# Substitutions in a nanobody against a Photobacterium aminopeptidase

A phenylalanine projects from a helix of the target, an aminopeptidase from Photobacterium, offering an aromatic surface with acidic side chains nearby. Each candidate below changes one residue of a nanobody directed at this site and is compared with the baseline, the best design so far. All structures and binding effects come from computation rather than measurement.

Target sequence: MDYDFSQTEINIEQGTLVVTPPLFEFDNFTVVAKVLLQRLDATLIDQEPSADLQQWLIDFEGCQLLLKAEYYTASMWLELLTLNDIESLIFIQQLLSHY

Starting nanobody: QVQLVESGGGLVQAGGSLRLSCAASGRIPLFAVMGWYRQAPGKQRELVAAIDFLGRTEYGDFVKGRFTISRGNAKNTVYLQMNSLSVEDTAVYYCAATRRYRGGGVLTDEEDYSYWGQGTQVTVSS

Co-folded model of the target and the binder:
Amino acid sequence: MDYDFSQTEINIEQGTLVVTPPLFEFDNFTVVAKVLLQRLDATLIDQEPSADLQQWLIDFEGCQLLLKAEYYTASMWLELLTLNDIESLIFIQQLLSHY
Amino acid sequence: QVQLVESGGGLVQAGGSLRLSCAASGRIPLFAVMGWYRQAPGKQRELVAAIDFLGRTEYGDFVKGRFTISRGNAKNTVYLQMNSLSVEDTAVYYCAATRRYRGGGVLTDEEDYSYWGQGTQVTVSS
């Protein structure tokens, strides 16, 4: 299945980029998240799995940020560690829109 | 597997103009910054112009308003309009690009660019 991550919503003040993932369930989050990382050519640094919330530390071209998801709300978003990297998040938004 | 391909180089008389083009080939990510560097024989490679994905631009000091960088309608395409050319502009011109983006402006350091074209020769005759 080819996933579409092109519909996103950025919040510059909070440093978050909400990604509208394809439909996902409790047992396929990891697959969806790995496809997103491949789409970005980003690398997984560390992860903290839990029943309801996923938090992955990822690296995008030297910018570290968090990929978060909640299963019950079907929410997935990128979150900056520092607002100093906001222009990297804006670039990620444009990159996803070109896929 | 991404390749930058330059075109538009050649021979031109002093005072003339050239327009260089660069396009990325292959399955192509969007670049955060694209630009042009040049290298004359026996000299270090130097920045000519760069443009980021927001449209902000930077020029080398020697340009002095004679050159203009612009983005094309196709993604990952840039042009360099070169006017009022002189013999000192004779060099190999390289397209360069990076996905790396650091806030606060357009990247000008050569080491920050990860993708390079093969270069196109520009020769200005007197």

Numbering runs sequentially along each chain and follows no antibody scheme. The binder's recognition loops are CDR1, CDR2 and CDR3.

## Arginine 99 to histidine

In CDR3, Arg99 forms salt bridges with target Asp41 and Glu61, hydrogen-bonds to the Leu40 backbone and lies against Phe60 and Glu61. Should we worry that histidine might spoil binding?

Yes, binding is predicted to worsen greatly, and no reliable placement emerges. Histidine is shorter and mostly uncharged, so it probably cannot bridge these acidic residues.

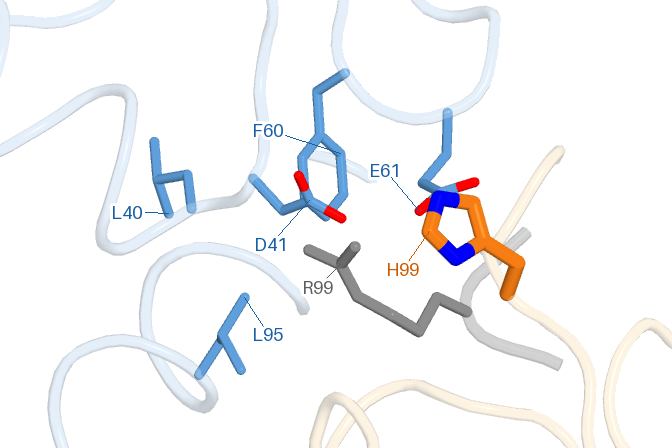
Arginine 99 to histidine near target Leu40, Asp41, Phe60 and Glu61, with the old side chain gray, the new one orange and target residues blue. These views use one predicted model apiece and draw its polar contacts as dashes; the text counts only contacts that most of the models share.

## Glycine 104 to alanine

Gly104 in CDR3 makes no lasting contact with the target. What does alanine do to affinity?

It lowers predicted affinity sharply and leaves the binding position uncertain. Contacts do not explain this, but the loop may need a backbone shape that glycine adopts more easily.

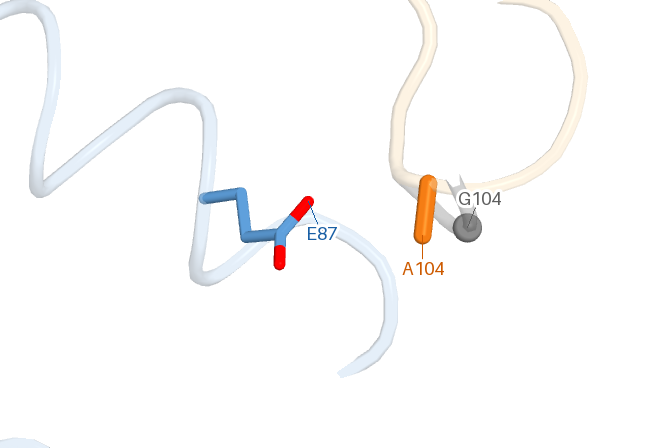
Glycine 104 to alanine, shown with target Glu87.

## Arginine 100 to tyrosine

Arg100 in CDR3 only grazes target Glu61. Could tyrosine give the binder a tighter hold?

No, the modelled hold stays similar, so arginine remains. The binder shifts, Tyr100 meets target Glu48, Ser50 and Gln55, and binder Arg27 gains a salt bridge with Glu48. New contacts need not add up to a better design.

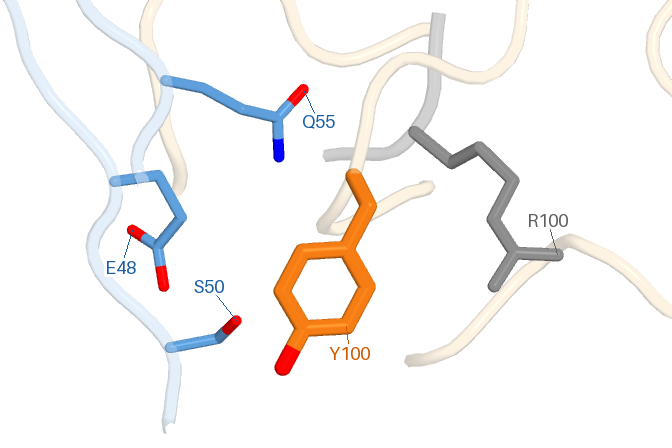
Arginine 100 to tyrosine, with target Glu48, Ser50 and Gln55.

## Leucine 30 to glycine

Leu30 in CDR1 rests against target Phe91, Gln94 and Leu95. Does binding drop with glycine here?

Yes, predicted binding drops, and the binder has no convincing placement. Glycine has no side chain, so the likely cost is lost nonpolar packing against the helix.

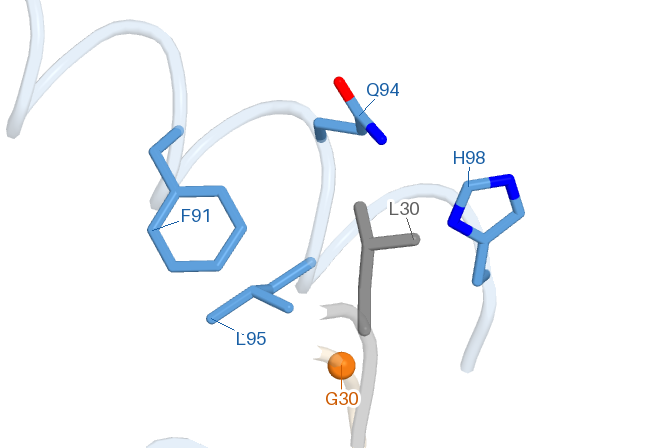
Leucine 30 to glycine, with target Phe91, Gln94, Leu95 and His98.

## Phenylalanine 53 to tryptophan

Phe53 in CDR2 sits against target Ile90, Phe91 and Gln94. Does tryptophan make this a better binder?

No, it is predicted to make a worse one, with no dependable bound arrangement. Tryptophan is also aromatic, but its larger ring system may not fit this stretch of helix.

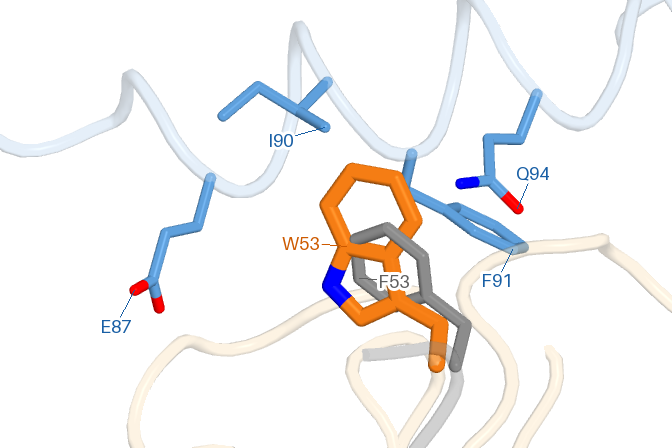
Phenylalanine 53 to tryptophan, with target Ile90, Phe91 and Gln94.

## Alanine 32 to tyrosine

Ala32 in CDR1 touches target Phe91. Does tyrosine weaken or strengthen the grip?

It strengthens the predicted grip, and this candidate becomes the baseline. Tyr32 keeps the Phe91 contact and hydrogen-bonds to target Glu87. The binder also shifts, bringing its Pro29 against target Leu95, His98 and Tyr99. A ring tipped with a hydroxyl seems well suited to a spot where aromatic and acidic surfaces meet, though the shift may contribute too.

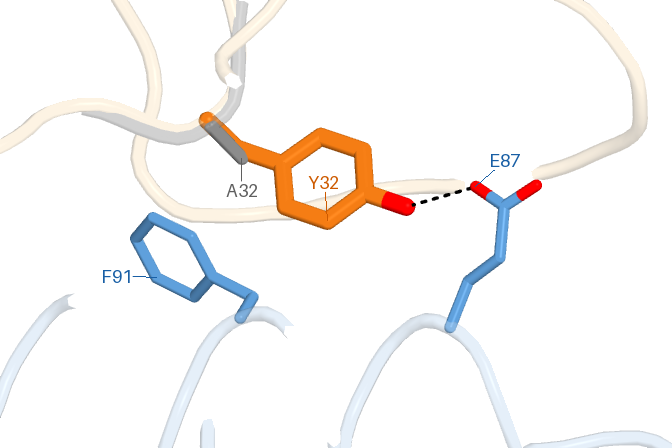
Alanine 32 to tyrosine, with target Glu87 and Phe91.

## Tyrosine 101 to proline

In the starting design, Tyr101 of CDR3 hydrogen-bonds to target Glu87 and Ser88, but in the shifted baseline it only brushes Glu87. Is there reason to fear that proline will wreck binding?

No, it is expected to enhance binding, and the substitution is carried forward. Pro101 nestles against target Phe60, Glu61 and Ser88. Its compact ring probably fits this surface while restricting the loop's flexibility.

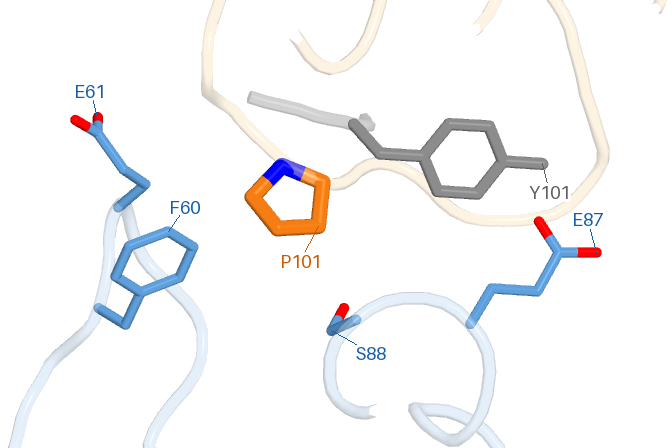
Tyrosine 101 to proline, with target Phe60, Glu61, Glu87 and Ser88.

## Arginine 100 to lysine

Binder Arg100 now lies against target Glu61. How does lysine affect affinity?

It raises computed affinity, so Lys100 joins Tyr32 and Pro101 in the baseline. Lysine keeps the positive charge but hardly reaches Glu61, so contacts do not account for the gain. Its slimmer tip may be easier for the loop to accommodate.

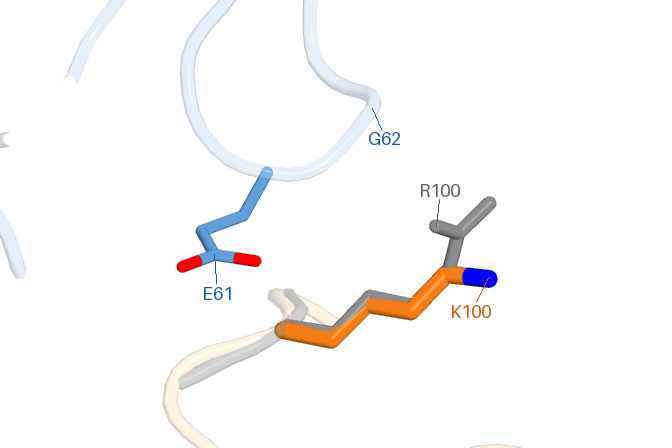
Arginine 100 to lysine, with target Glu61 and Gly62.

## Arginine 102 to asparagine

Arg102 in CDR3 makes only glancing contact with target Glu87. Could asparagine tighten the hold?

No, the predicted hold is looser. Asn102 has no persistent contact with the target. So little contact is lost that the cause is unclear, although a positive charge may help near this acidic surface.

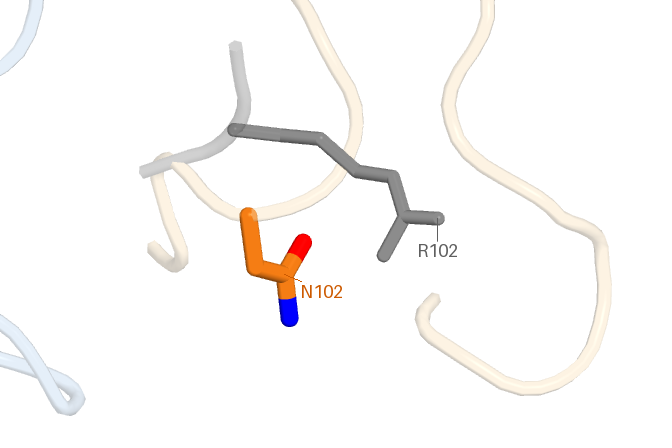
Arginine 102 to asparagine, with no target residue close enough to draw.

## Arginine 102 to tyrosine

The baseline still has Arg102 skimming target Glu87. Does binding fall when tyrosine replaces it?

Yes, predicted binding falls steeply. Tyr102 also skims Glu87, while binder Leu30 loses its contact with target Leu95. Both substitutions here remove a positive charge, and the bulky ring may additionally disturb how the binder sits.

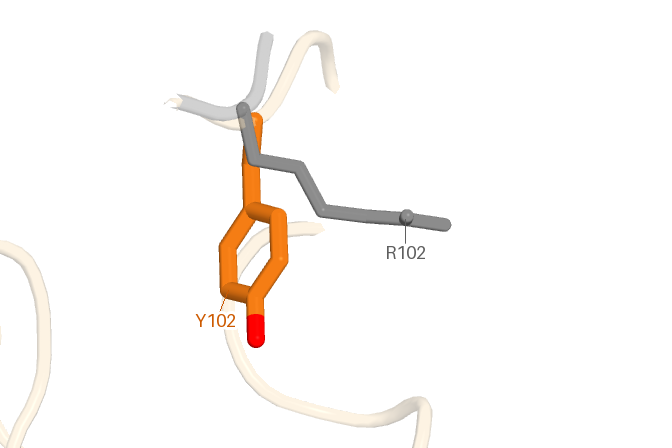
Arginine 102 to tyrosine, with no target residue near enough to show.

## Proline 29 to tyrosine

Pro29 in CDR1 leans on target Leu95, His98 and Tyr99. Is the binder better with tyrosine here?

No, it is computed to be worse. Tyr29 keeps the His98 and Tyr99 contacts but trades packing against Leu95 for a hydrogen bond to its backbone. That bond apparently does not make up for proline's close fit or rigidity.

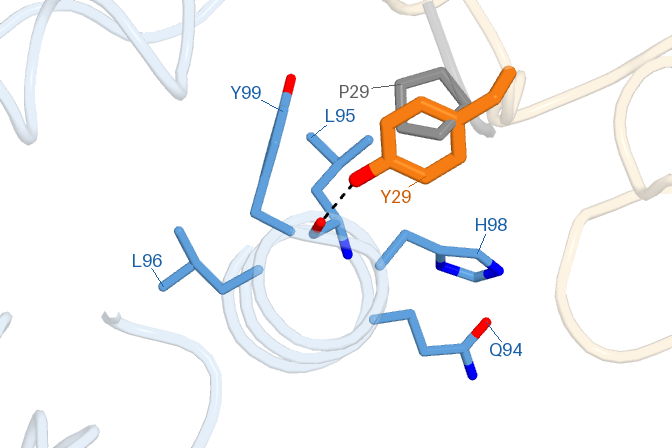
Proline 29 to tyrosine, with target Leu95, His98 and Tyr99.

## Proline 29 to asparagine

Binder Pro29 therefore remains against target Leu95, His98 and Tyr99. Would asparagine strengthen the grip or weaken it?

It weakens the modelled grip considerably. Asn29 touches His98 and Tyr99 but loses Leu95. Both replacements give up packing on that leucine and free the backbone, suggesting that a rigid, nonpolar residue suits the end of the helix.

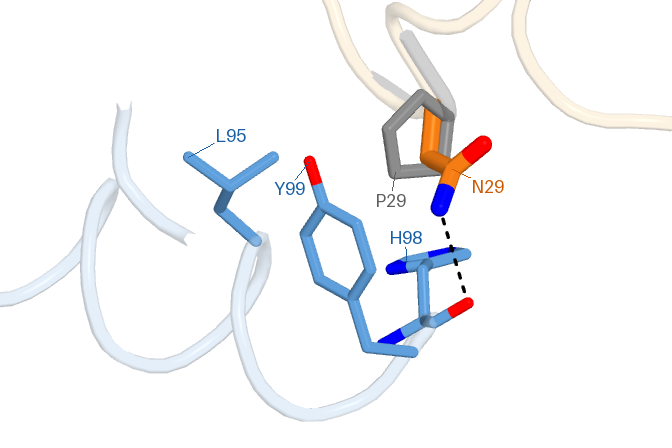
Proline 29 to asparagine, with target Leu95, His98 and Tyr99.

## Leucine 54 to threonine

Leu54 in CDR2 lightly touches target Glu87 and Gln94. Should we be concerned that threonine might damage binding?

No, it seems to leave predicted binding alone, and the baseline keeps leucine. Thr54 makes no sustained contact with the target, so this position probably contributes little at the rim of the interface.

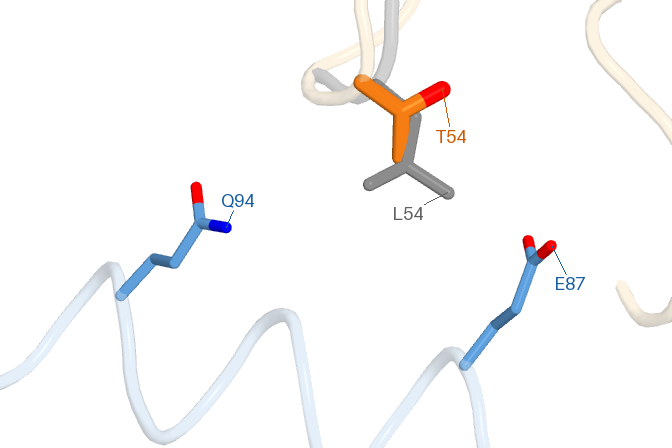
Leucine 54 to threonine, with target Glu87 and Gln94.

## Proline 101 to methionine

Binder Pro101 fits against target Phe60, Glu61 and Ser88. What happens to affinity with methionine?

Predicted affinity is much lower. Met101 retains Phe60 and Ser88 and reaches target Phe91, but loses Glu61. A flexible nonpolar chain can cover similar ground, yet probably cannot shape the loop as proline does.

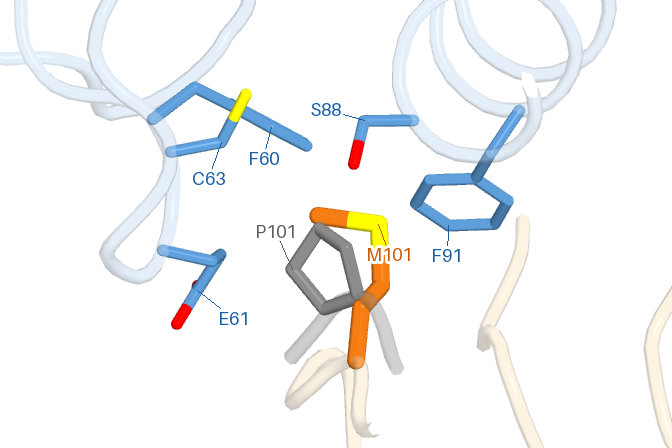
Proline 101 to methionine, with target Phe60, Glu61, Ser88 and Phe91.

## Proline 101 to tyrosine

This candidate restores the starting residue where Pro101 meets target Phe60, Glu61 and Ser88. Could tyrosine give a firmer hold now that the binder carries Lys100?

No, the computed hold is far looser. Tyr101 hydrogen-bonds to the backbone of target Asn84 and lies against Glu87, giving up proline's contacts. Proline is thus favored over tyrosine with either arginine or lysine before it, plausibly for both fit and stiffness.

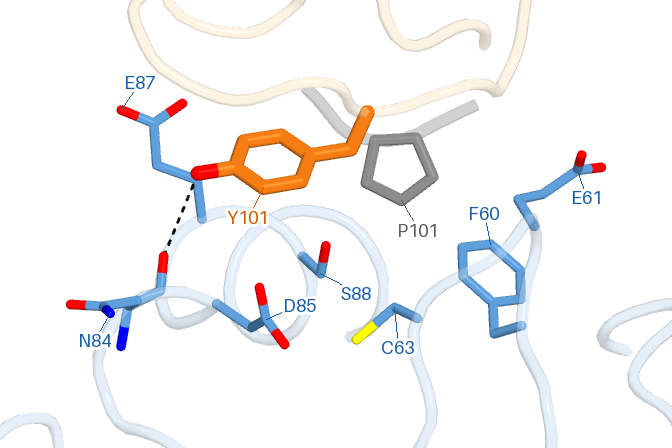
Proline 101 to tyrosine, with target Phe60, Glu61, Asn84, Glu87 and Ser88.

## Tyrosine 32 to isoleucine

Binder Tyr32 hydrogen-bonds to target Glu87 and presses against Phe91. Does binding decline with isoleucine?

Yes, a large decline is predicted. Ile32 still contacts Phe91 but, like the original alanine, has no side-chain group to bond with Glu87. Nonpolar contact alone appears unable to match tyrosine's ring and hydroxyl.

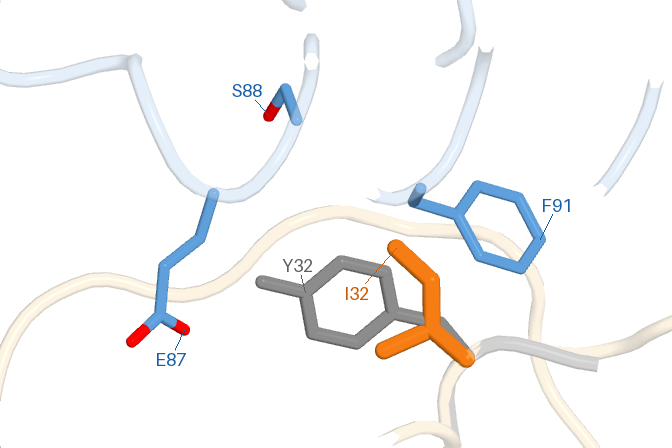
Tyrosine 32 to isoleucine, with target Glu87, Ser88 and Phe91.

## Phenylalanine 31 to tryptophan

Phe31 in CDR1 has only marginal contact with target Phe91. Does tryptophan improve the binder?

No, the prediction is for a much worse binder whose placement is uncertain. The faint original contact does not explain this. The larger ring may crowd the interface or distort the loop carrying binder Leu30 and Tyr32.

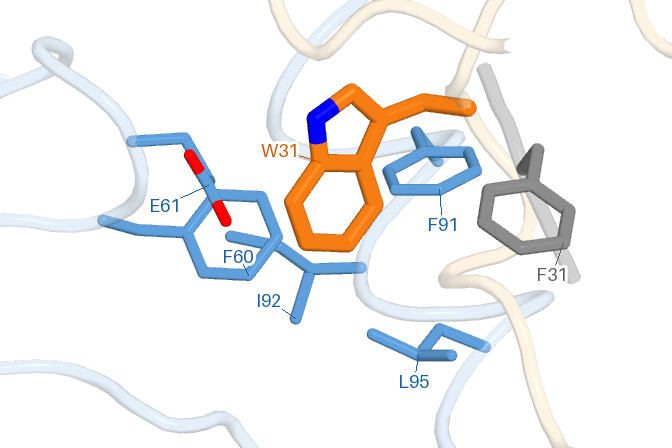
Phenylalanine 31 to tryptophan, with target Phe60, Phe91, Ile92 and Leu95.

## Leucine 30 to asparagine

In the baseline, Leu30 lies across target Phe91, Gln94, Leu95 and His98. Does asparagine make the grip weaker or stronger?

The expected grip is much weaker. Asn30 keeps only the Phe91 contact, and a new contact between binder Phe53 and target Glu87 does not compensate. Together with the glycine candidate, this suggests that the position needs nonpolar bulk.

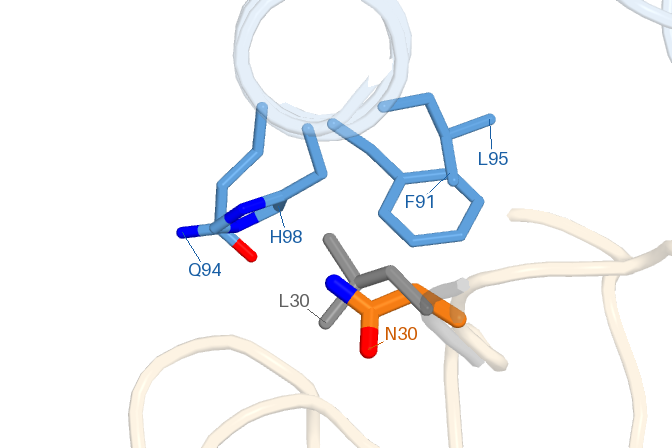
Leucine 30 to asparagine, with target Phe91, Gln94, Leu95 and His98.

## The resulting design and the target's preferences

The best design combines alanine 32 to tyrosine, tyrosine 101 to proline and arginine 100 to lysine. It is predicted to bind far better than the starting nanobody, and its interface is modelled with confidence.

Final nanobody: QVQLVESGGGLVQAGGSLRLSCAASGRIPLFYVMGWYRQAPGKQRELVAAIDFLGRTEYGDFVKGRFTISRGNAKNTVYLQMNSLSVEDTAVYYCAATRKPRGGGVLTDEEDYSYWGQGTQVTVSS

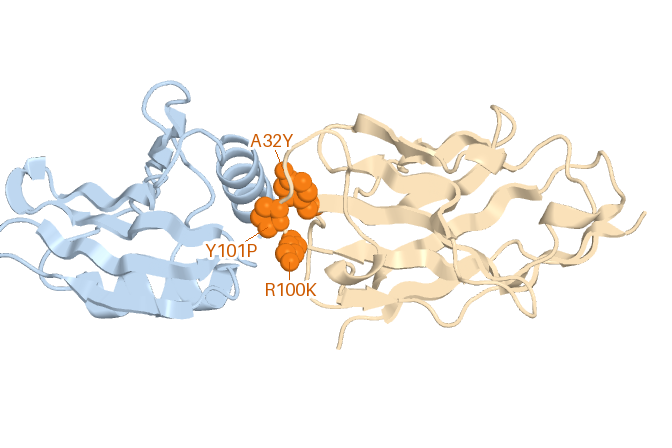
The whole final complex, with the target pale blue, the binder pale orange and binder Tyr32, Lys100 and Pro101 as orange spheres.

The predictions favor a binder that covers the helix around target Phe91 with closely fitting nonpolar and aromatic side chains: rigid Pro29, aliphatic Leu30, Phe53, and Tyr32, which also hydrogen-bonds to target Glu87. Binder Arg56 forms a salt bridge with that glutamate, and framework Lys75 rests on target His98, though neither binder residue is varied here.

In CDR3, they favor a long, positive side chain at Arg99, reaching target Glu61 and the Leu40 backbone, and a compact Pro101 against target Phe60, Glu61 and Ser88. Binder Lys100, Arg102 and Gly104 are preferred over the alternatives tried despite little direct contact, whereas position 54 accepts leucine or threonine.

The predictions argue against enlarging the binder's Phe31 or Phe53 to tryptophan, making Leu30 tiny or polar, exchanging Tyr32 for a purely nonpolar residue, removing the charge of Arg99 or Arg102, and replacing Pro29, Pro101 or Gly104, which probably help shape the loops.